Target, the GOS9-like protein of Rutidosis leptorrhynchoides: MASAGNIVKVGPWGDINGGVNPWSFVPASGSKITGIIVTSTDKCIYALTFIYKTADRISHVSQKFGAQSGGGTDKKVTFAEGEYITGISGTVGVYNGYKVITSLTFHGSKKDYGPYGSKSGGTAFSLPVRLGDFVGFYGNYGAYLDNLGVYLSPPSFLNTSFLSKARS

Starting design, a 67-residue minibinder: MTLEERAALLIAQLERLDAKAEIKLKPQNGSSGGELYRETTFPSWSLFTEYFEKGAEFVEVLRKIAQ

Structure prediction before any mutation:
């Protein structure tokens, strides 16, 4: 088993130059994201917190990534047993003079969760993933969640070792 | 462009990404520290997004190449 797994960084969406607080959530190999706490109002997304289970089957709650000031209310995404994330979508707009993530939807293999945040407006983005797995998230925040990106694990046949062998 | 030609372009793109992959340390803020990973960032998403979004079209061609 390789100690250095392959992860594809995708995004970000939102204000790429926004926020002063960069963050990454890349849990240990073999972890599964089992839930997401979305902190939001009907105007925008404030923060994300991840619930995940490590390979030893112990559940963990990540730190809160985003605004720390108590704004917004928590909405909990709980994935069903065997469910996995198949995509994300959302919107980017201006709130209080900042370009921010205004809504998010998490697409699961069994159902959609959201939209959280604003119900209208903004510029839409979408990332459907038909191959590979969501393994983490990253972004920047200030007063709100300014941008969000994802980490994907590609299918094993797109591993760099596969490319080396195919060429030899 | 045929599906085989599109797959060949994707493989060439992945080869360039593989040459530029970075070894990084996973952050302490969500997992055990000390674990390494290879991070690939694709500066143009056109072929890679086509793959991720249109995976069913590519799966059989890519599997034939993969062994």
């Amino acid at each position: 088993m390789a100690s250095a797994g392959n992860i594809v960084k995708v995004g970000p969406w939102g204000d790429i130059n926004g926020g002063v607080n960069p963050w990454s959530f890349v849990p240990a190999s073999g972890s599964k994201i089992t839930g997401i706490i979305v902190t939001s109002t009907d105007k925008c997304i404030y923060a994300l917190t991840f619930i995940y289970k490590t390979a030893d089957r112990i559940s963990h709650v990540s730190q809160k990534f985003g605004a720390q000031s108590g704004g917004g209310t928590d909405k909990k995404v709980t994935f069903a047993e065997g469910e996995y994330i198949t995509g994300i979508s959302g919107t980017v707009g201006v709130y209080n003079g900042y370009k921010v993530i205004t809504s998010l939807t998490f697409h699961g293999s069994k159902k959609d969760y959201g939209p959280y945040g604003s119900k209208s407006g903004g510029t839409a983005f979408s990332l459907p993933v038909r191959l590979g797995d969501f393994v983490g998230f990253y972004g920047n925040y200030g007063a709100y969640l300014d941008n969000l990106g994802v980490y994907l694990s590609p299918p094993s046949f797109l591993n760099t070792s596969f490319l080396s062998k195919a060429r030899s | 462009m045929t599906l085989e030609e599109r797959a060949a372009l994707l493989i060439a793109q992945l080869e360039r990404l593989d040459a530029k992959a970075e070894i990084k340390l996973k952050p302490q803020n969500g997992s055990s520290g000390g674990e390494l990973y290879r991070e690939t960032t694709f500066p143009s998403w056109s072929l890679f997004t086509e793959y991720f979004e249109k995976g069913a079209e590519f799966v059989e061609v890519l599997r034939k190449i993969a062994q």

The site on the target includes the strand from I7 to V10 with N6 just before it, the stretch from S24 to S29, and a largely nonpolar surface formed by L131 and Y151 to F157. Every structure and every effect on binding described here is computed, and none has been measured. Each variant is a mutation of the binder, compared with its parent, the best design up to that point.

## F52L

What happens when F52L shrinks a side chain in the second helix?

The mutation is predicted to be damaging. F52 only grazes target R130 and L131, yet with leucine the binder has no reliable placement. Such light contacts do not explain the loss.

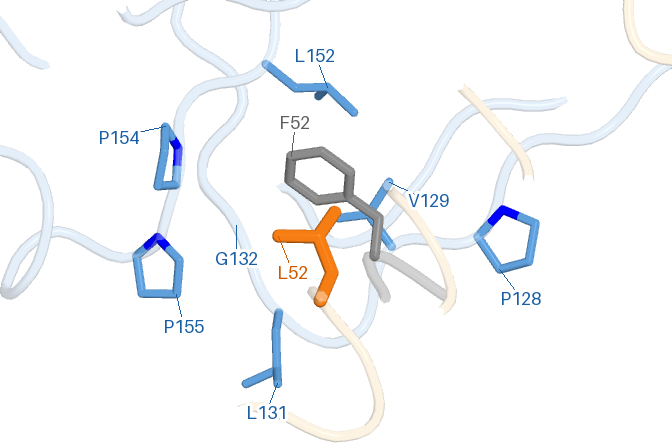
F52L, with the old side chain gray, the new one orange and target residues, including L131 and P154, blue. Dashes in these pictures mark polar contacts in a single prediction; only those that persist from model to model count as bonds in the text.

## W45L

How does W45L, in the same helix, fare?

It is predicted to be tolerated, with no gain, so the parent stays. Tryptophan rests against target V10, which leucine hardly reaches. The binder shifts, its Q28 meeting target P27 to S29 as its K26 leaves target V26 and P27, so gains may offset losses.

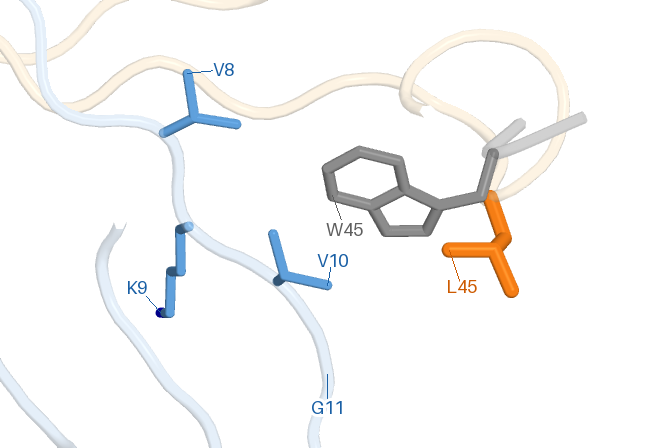
W45L beside target V8 to G11.

## E35Y

What does E35Y do in a binder loop?

This change is predicted to be damaging. Glutamate lies against target A28 and S29 and hydrogen bonds to S29, whereas the tyrosine variant cannot be placed with confidence. Lost bonds or added bulk could be responsible.

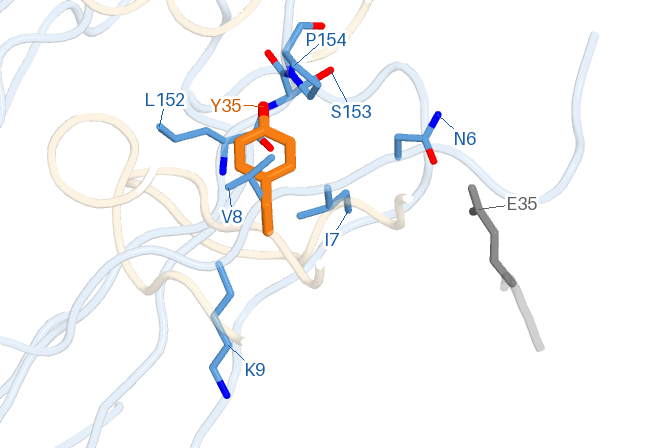
The E35Y variant laid onto the parent's pose, with target N6 to K9 and L152 to P154.

## R38Y

How does the second strand respond to R38Y?

Tyrosine here is predicted to be damaging. R38 makes backbone hydrogen bonds with target G5 and I7 and contacts N6 and T160. The variant's position is uncertain, perhaps because a rigid ring fits less well than a long, flexible side chain.

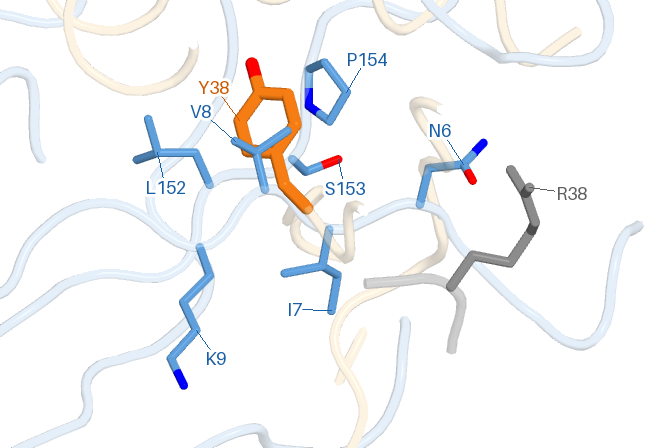
The R38Y variant laid onto the parent's pose, with target N6 to K9 and L152 to P154.

## F58L

What comes of F58L in the second helix?

It is predicted to be advantageous and is carried forward. F58 has no lasting contact, while leucine meets target F157 and F162, plausibly burying nonpolar surface. The binder also shifts, and its Q28 takes over from its K26 at target V26 and P27, so the benefit may not be purely local.

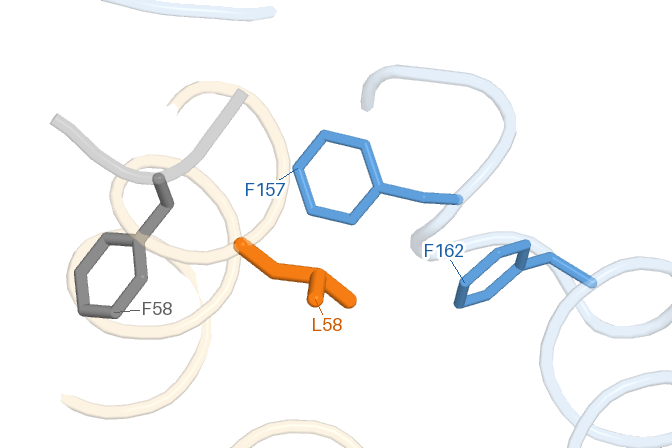
F58L near target F157 and F162, with the old binder laid onto the new pose.

## E39D

What is the effect of E39D, a shorter acid in the second strand?

The effect is predicted to be severely damaging. E39 lies along target K9 and Y151 and hydrogen bonds to Y151; with aspartate, no dependable complex emerges. Since the charge is unchanged, reach probably matters.

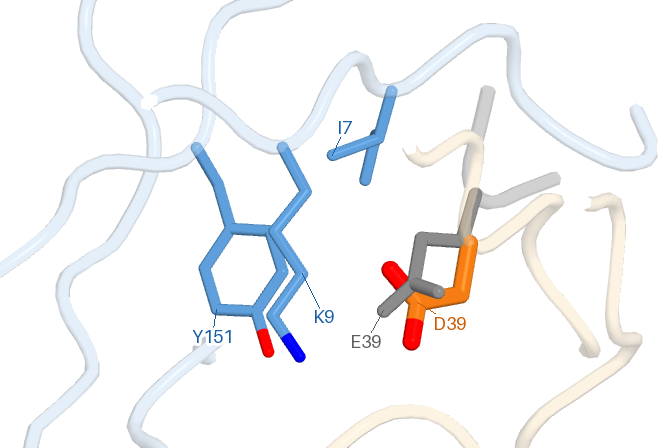
E39D with target I7, K9 and Y151.

## G55S

What if G55S adds a small side chain to the second helix?

This is predicted to be strongly advantageous, and the variant becomes the parent. Glycine only brushes target L131 and L158, whereas serine sits against P155. As the binder shifts, its Y51 hydrogen bonds to target N6 and meets P154, and its F52 settles on target L131, though its L58 leaves target F157. Serine may fill a gap and steady the helix.

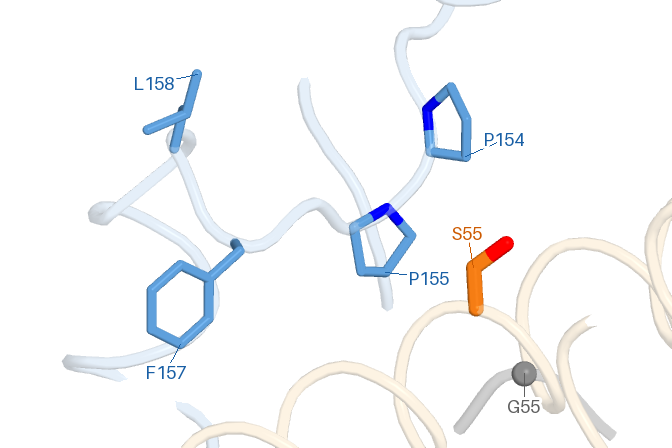
G55S with target P154, P155, F157 and L158.

## E35D

Does shortening a loop acid with E35D matter?

It is predicted to be tolerated, and the parent is unchanged. E35 now only skims target S29, and aspartate makes no stable contact, so there seems little to lose.

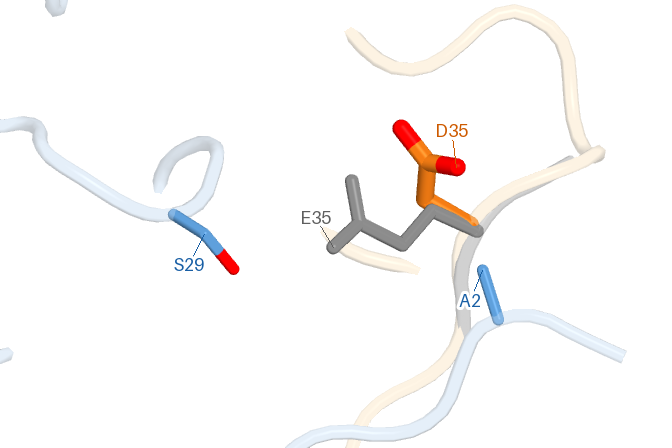
E35D with target A2 and S29.

## E53L

How does E53L, which removes a charge from the second helix, compare?

Leucine is predicted to be tolerated but is not kept. It rests on target L131, which glutamate scarcely reaches, yet the closer nonpolar contact brings no clear benefit.

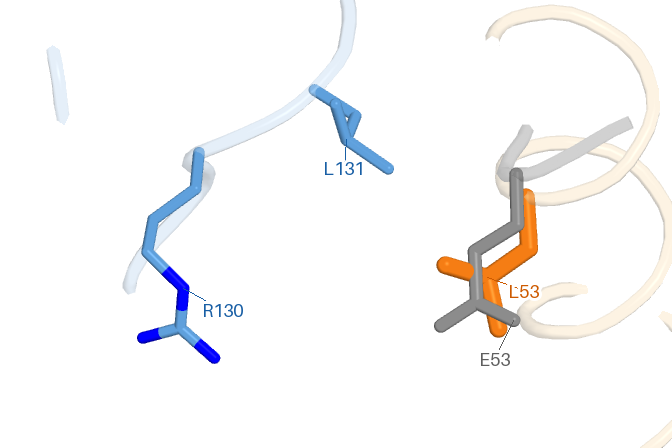
E53L beside target R130 and L131.

## Y37E

What follows when Y37E puts an acid in the second strand?

The result is predicted to be highly damaging. The tyrosine covers target I7 and V26, and without it the binder finds no convincing position. A charged side chain is probably a poor partner for these nonpolar residues.

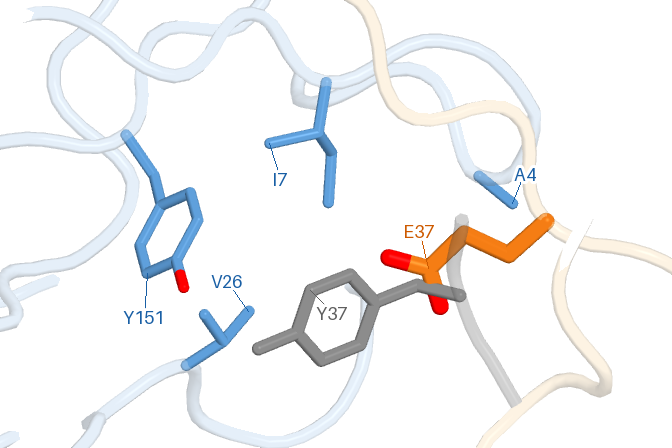
Y37E with target A4, I7, V26 and Y151.

## R38H

Can histidine stand in for the strand's arginine in R38H?

The swap is predicted to be damaging. Histidine keeps the backbone pairing with target I7 but loses arginine's packing against G5 and N6 and its hydrogen bond to N6. Binder Y51 gains contact with target V8, apparently without making up the difference.

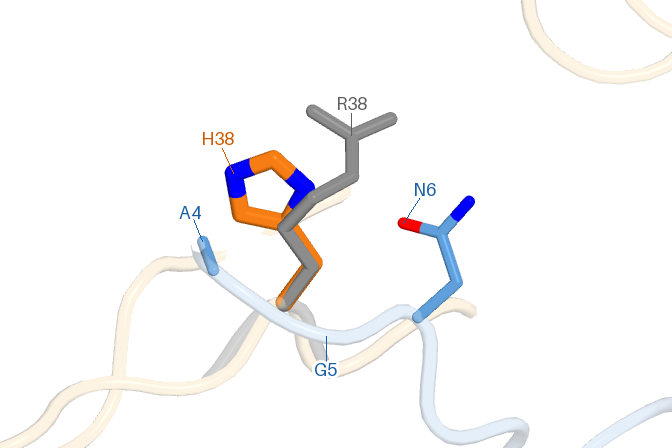
R38H with target A4, G5 and N6.

## F52L on the current parent

What does F52L do now that L58 and S55 are present?

Here it is predicted to be severely damaging. F52 now nestles among target V8, L131, G132 and L152 to P155, of which leucine retains only L131 and P154. Binder T40 also loses its packing on target V8, though binder Y51 gains some. The smaller side chain likely underfills the pocket.

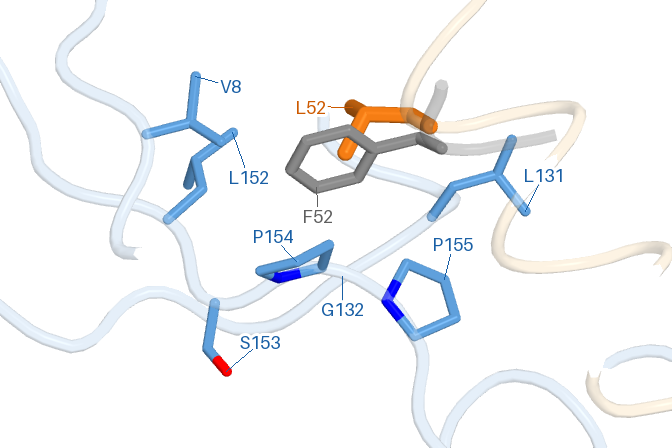
F52L among target V8, L131, G132 and L152 to P155.

## A56W

How does the second helix take the enlargement A56W?

Tryptophan is predicted to be damaging. Alanine contacts target L131, P155 and F162. Tryptophan loses F162 but adds packing on R130 and hydrogen bonds to the backbone of R130 and L131. These contacts do not readily explain the decline, though crowding is possible.

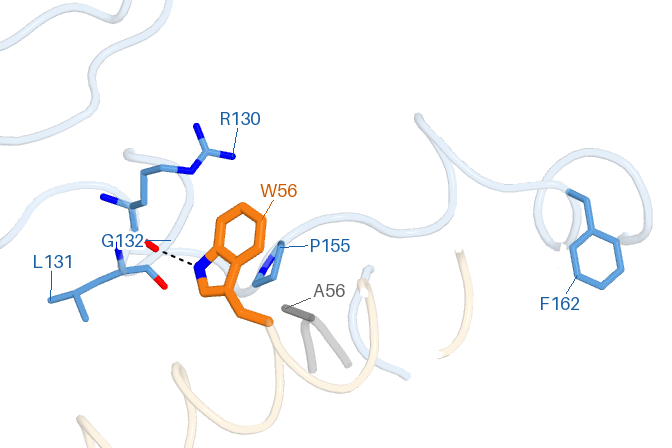
A56W with target R130, L131, G132, P155 and F162.

## E39V

What about E39V, a branched nonpolar residue in the second strand?

It is predicted to be strongly damaging. Glutamate's contacts with target K9 and Y151 give way to an uncertain arrangement. Valine, like aspartate, is shorter, and it also lacks the charge and the hydrogen bond acceptor, suggesting a need for a long polar side chain.

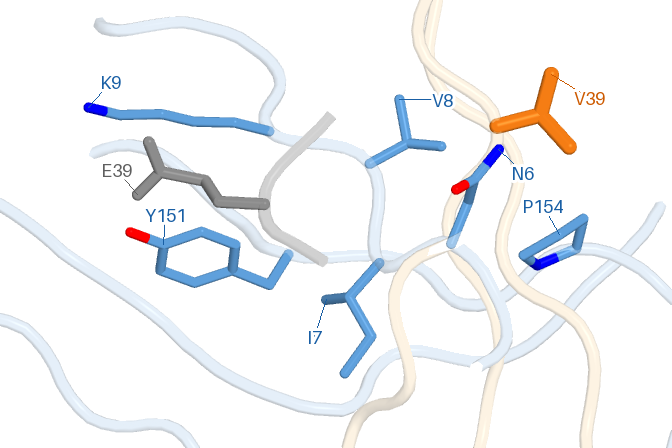
The E39V variant laid onto the parent's pose, with target N6 to K9, Y151 and P154.

## T40V

What changes when T40V trades a hydroxyl for a methyl in that strand?

The trade is predicted to be tolerated, and the parent stays. The hydrogen bond to target N6 goes, but packing on N6 and V8 and backbone pairing with I7 and K9 remain. Shape seems to count for more than the hydroxyl.

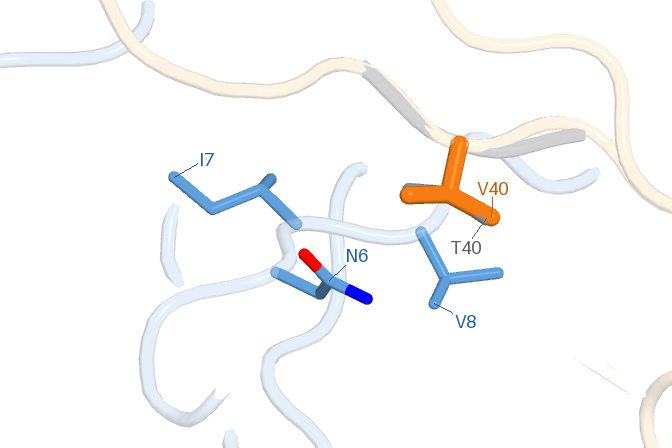
T40V with target N6, I7 and V8.

## L9K

Does L9K, a new charge in the first helix, make a difference?

Lysine is predicted to be tolerated and is not carried forward. Neither residue makes lasting contact with the target, which fits the neutral result.

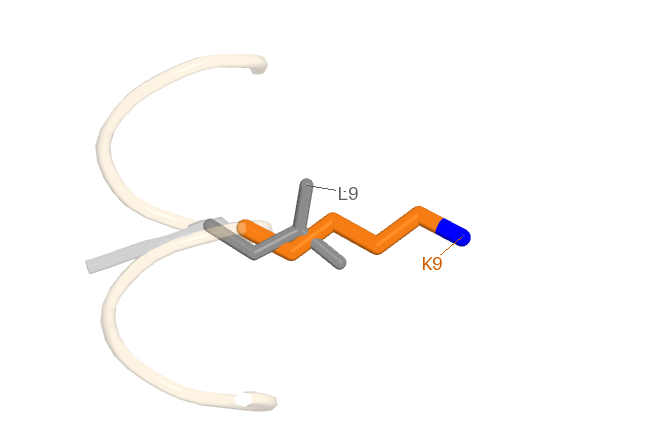
L9K, with no target residue near enough to draw.

## E35H

How does the loop respond to E35H?

Histidine is predicted to be tolerated, leaving the parent in place. Only a faint contact with target S29 disappears. Position 35 appears to matter little in this pose, unlike the starting one, in which it bonds to S29 and tyrosine fares worse.

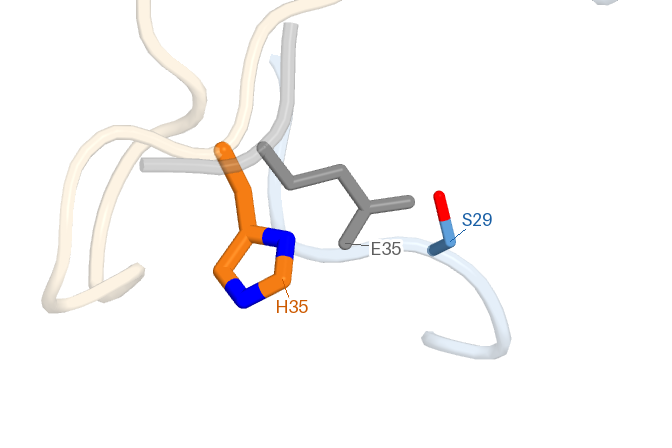
E35H with target S29.

## R38V

Where does R38V, in the second strand, leave the design?

This mutation is predicted to be highly damaging. Valine keeps the backbone pairing with target I7 but loses G5 and N6. Binder Q28, N29 and T40 also lose interactions with target S29, V26 and N6 respectively, while binder A66 gains target F162. As with tyrosine and histidine, arginine's flexible polar reach seems to be missed.

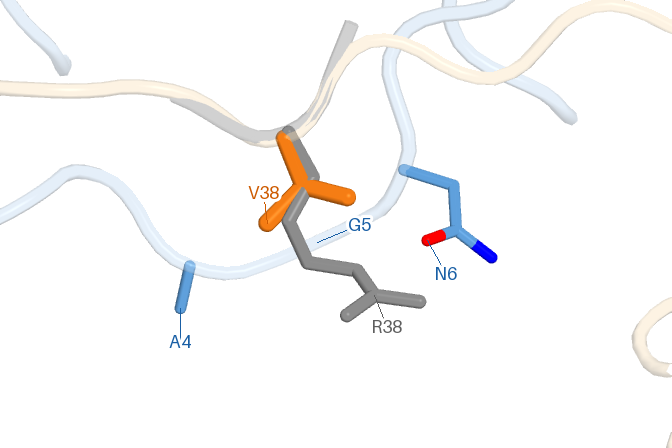
R38V with target A4, G5 and N6.

## Q28Y

What does Q28Y, an aromatic ring in the loop, do?

It is predicted to be advantageous and is kept. Glutamine contacts target V26, P27 and A28 and hydrogen bonds to S29. Tyrosine gives up those bonds but lies along the whole stretch from V26 to S29, and its broad face probably more than compensates.

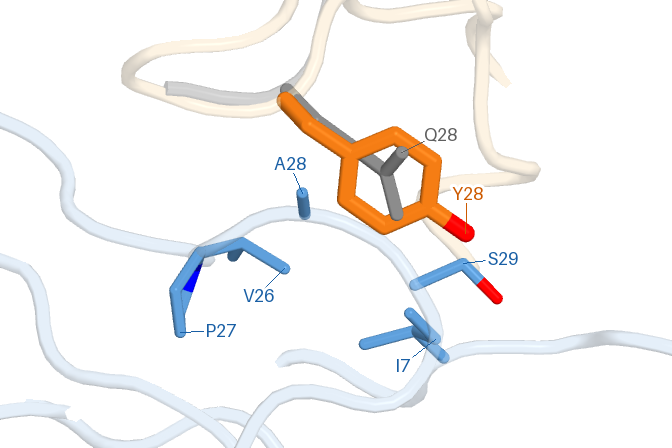
Q28Y with target I7 and V26 to S29.

## The resulting design

The best design carries Q28Y, G55S and F58L, a combination predicted to be strongly advantageous over the start: MTLEERAALLIAQLERLDAKAEIKLKPYNGSSGGELYRETTFPSWSLFTEYFEKSAELVEVLRKIAQ

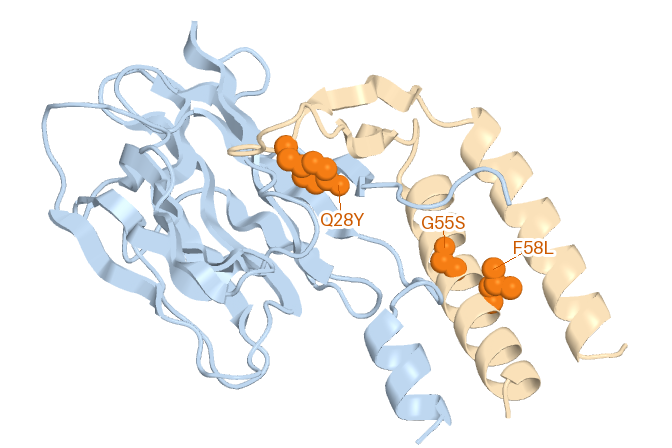
The final complex, with the target pale blue, the binder pale orange and side chains that differ from the start as orange spheres.

What does this target want from a binder?

The predictions favor a binder strand that pairs with the backbone of target I7 and K9. Along it, they favor an aromatic residue at 37 over target I7 and V26, arginine at 38 against target N6, and glutamate at 39 reaching target K9 and Y151. Either threonine or valine serves at 40.

In the binder's second helix, they favor phenylalanine at 52 to fill the pocket between target V8, L131 and P154, serine at 55 against target P155, alanine over tryptophan at 56, and leucine over phenylalanine at 58. In the loop, tyrosine at 28 suits target V26 to S29.

The changes to avoid are shorter side chains at binder positions 38, 39 and 52, an acid at 37, and large rings at 38 and 56. Binder positions 9, 45 and 53 accept the mutations tried without a predicted gain, as does 35 once it has moved away from the target.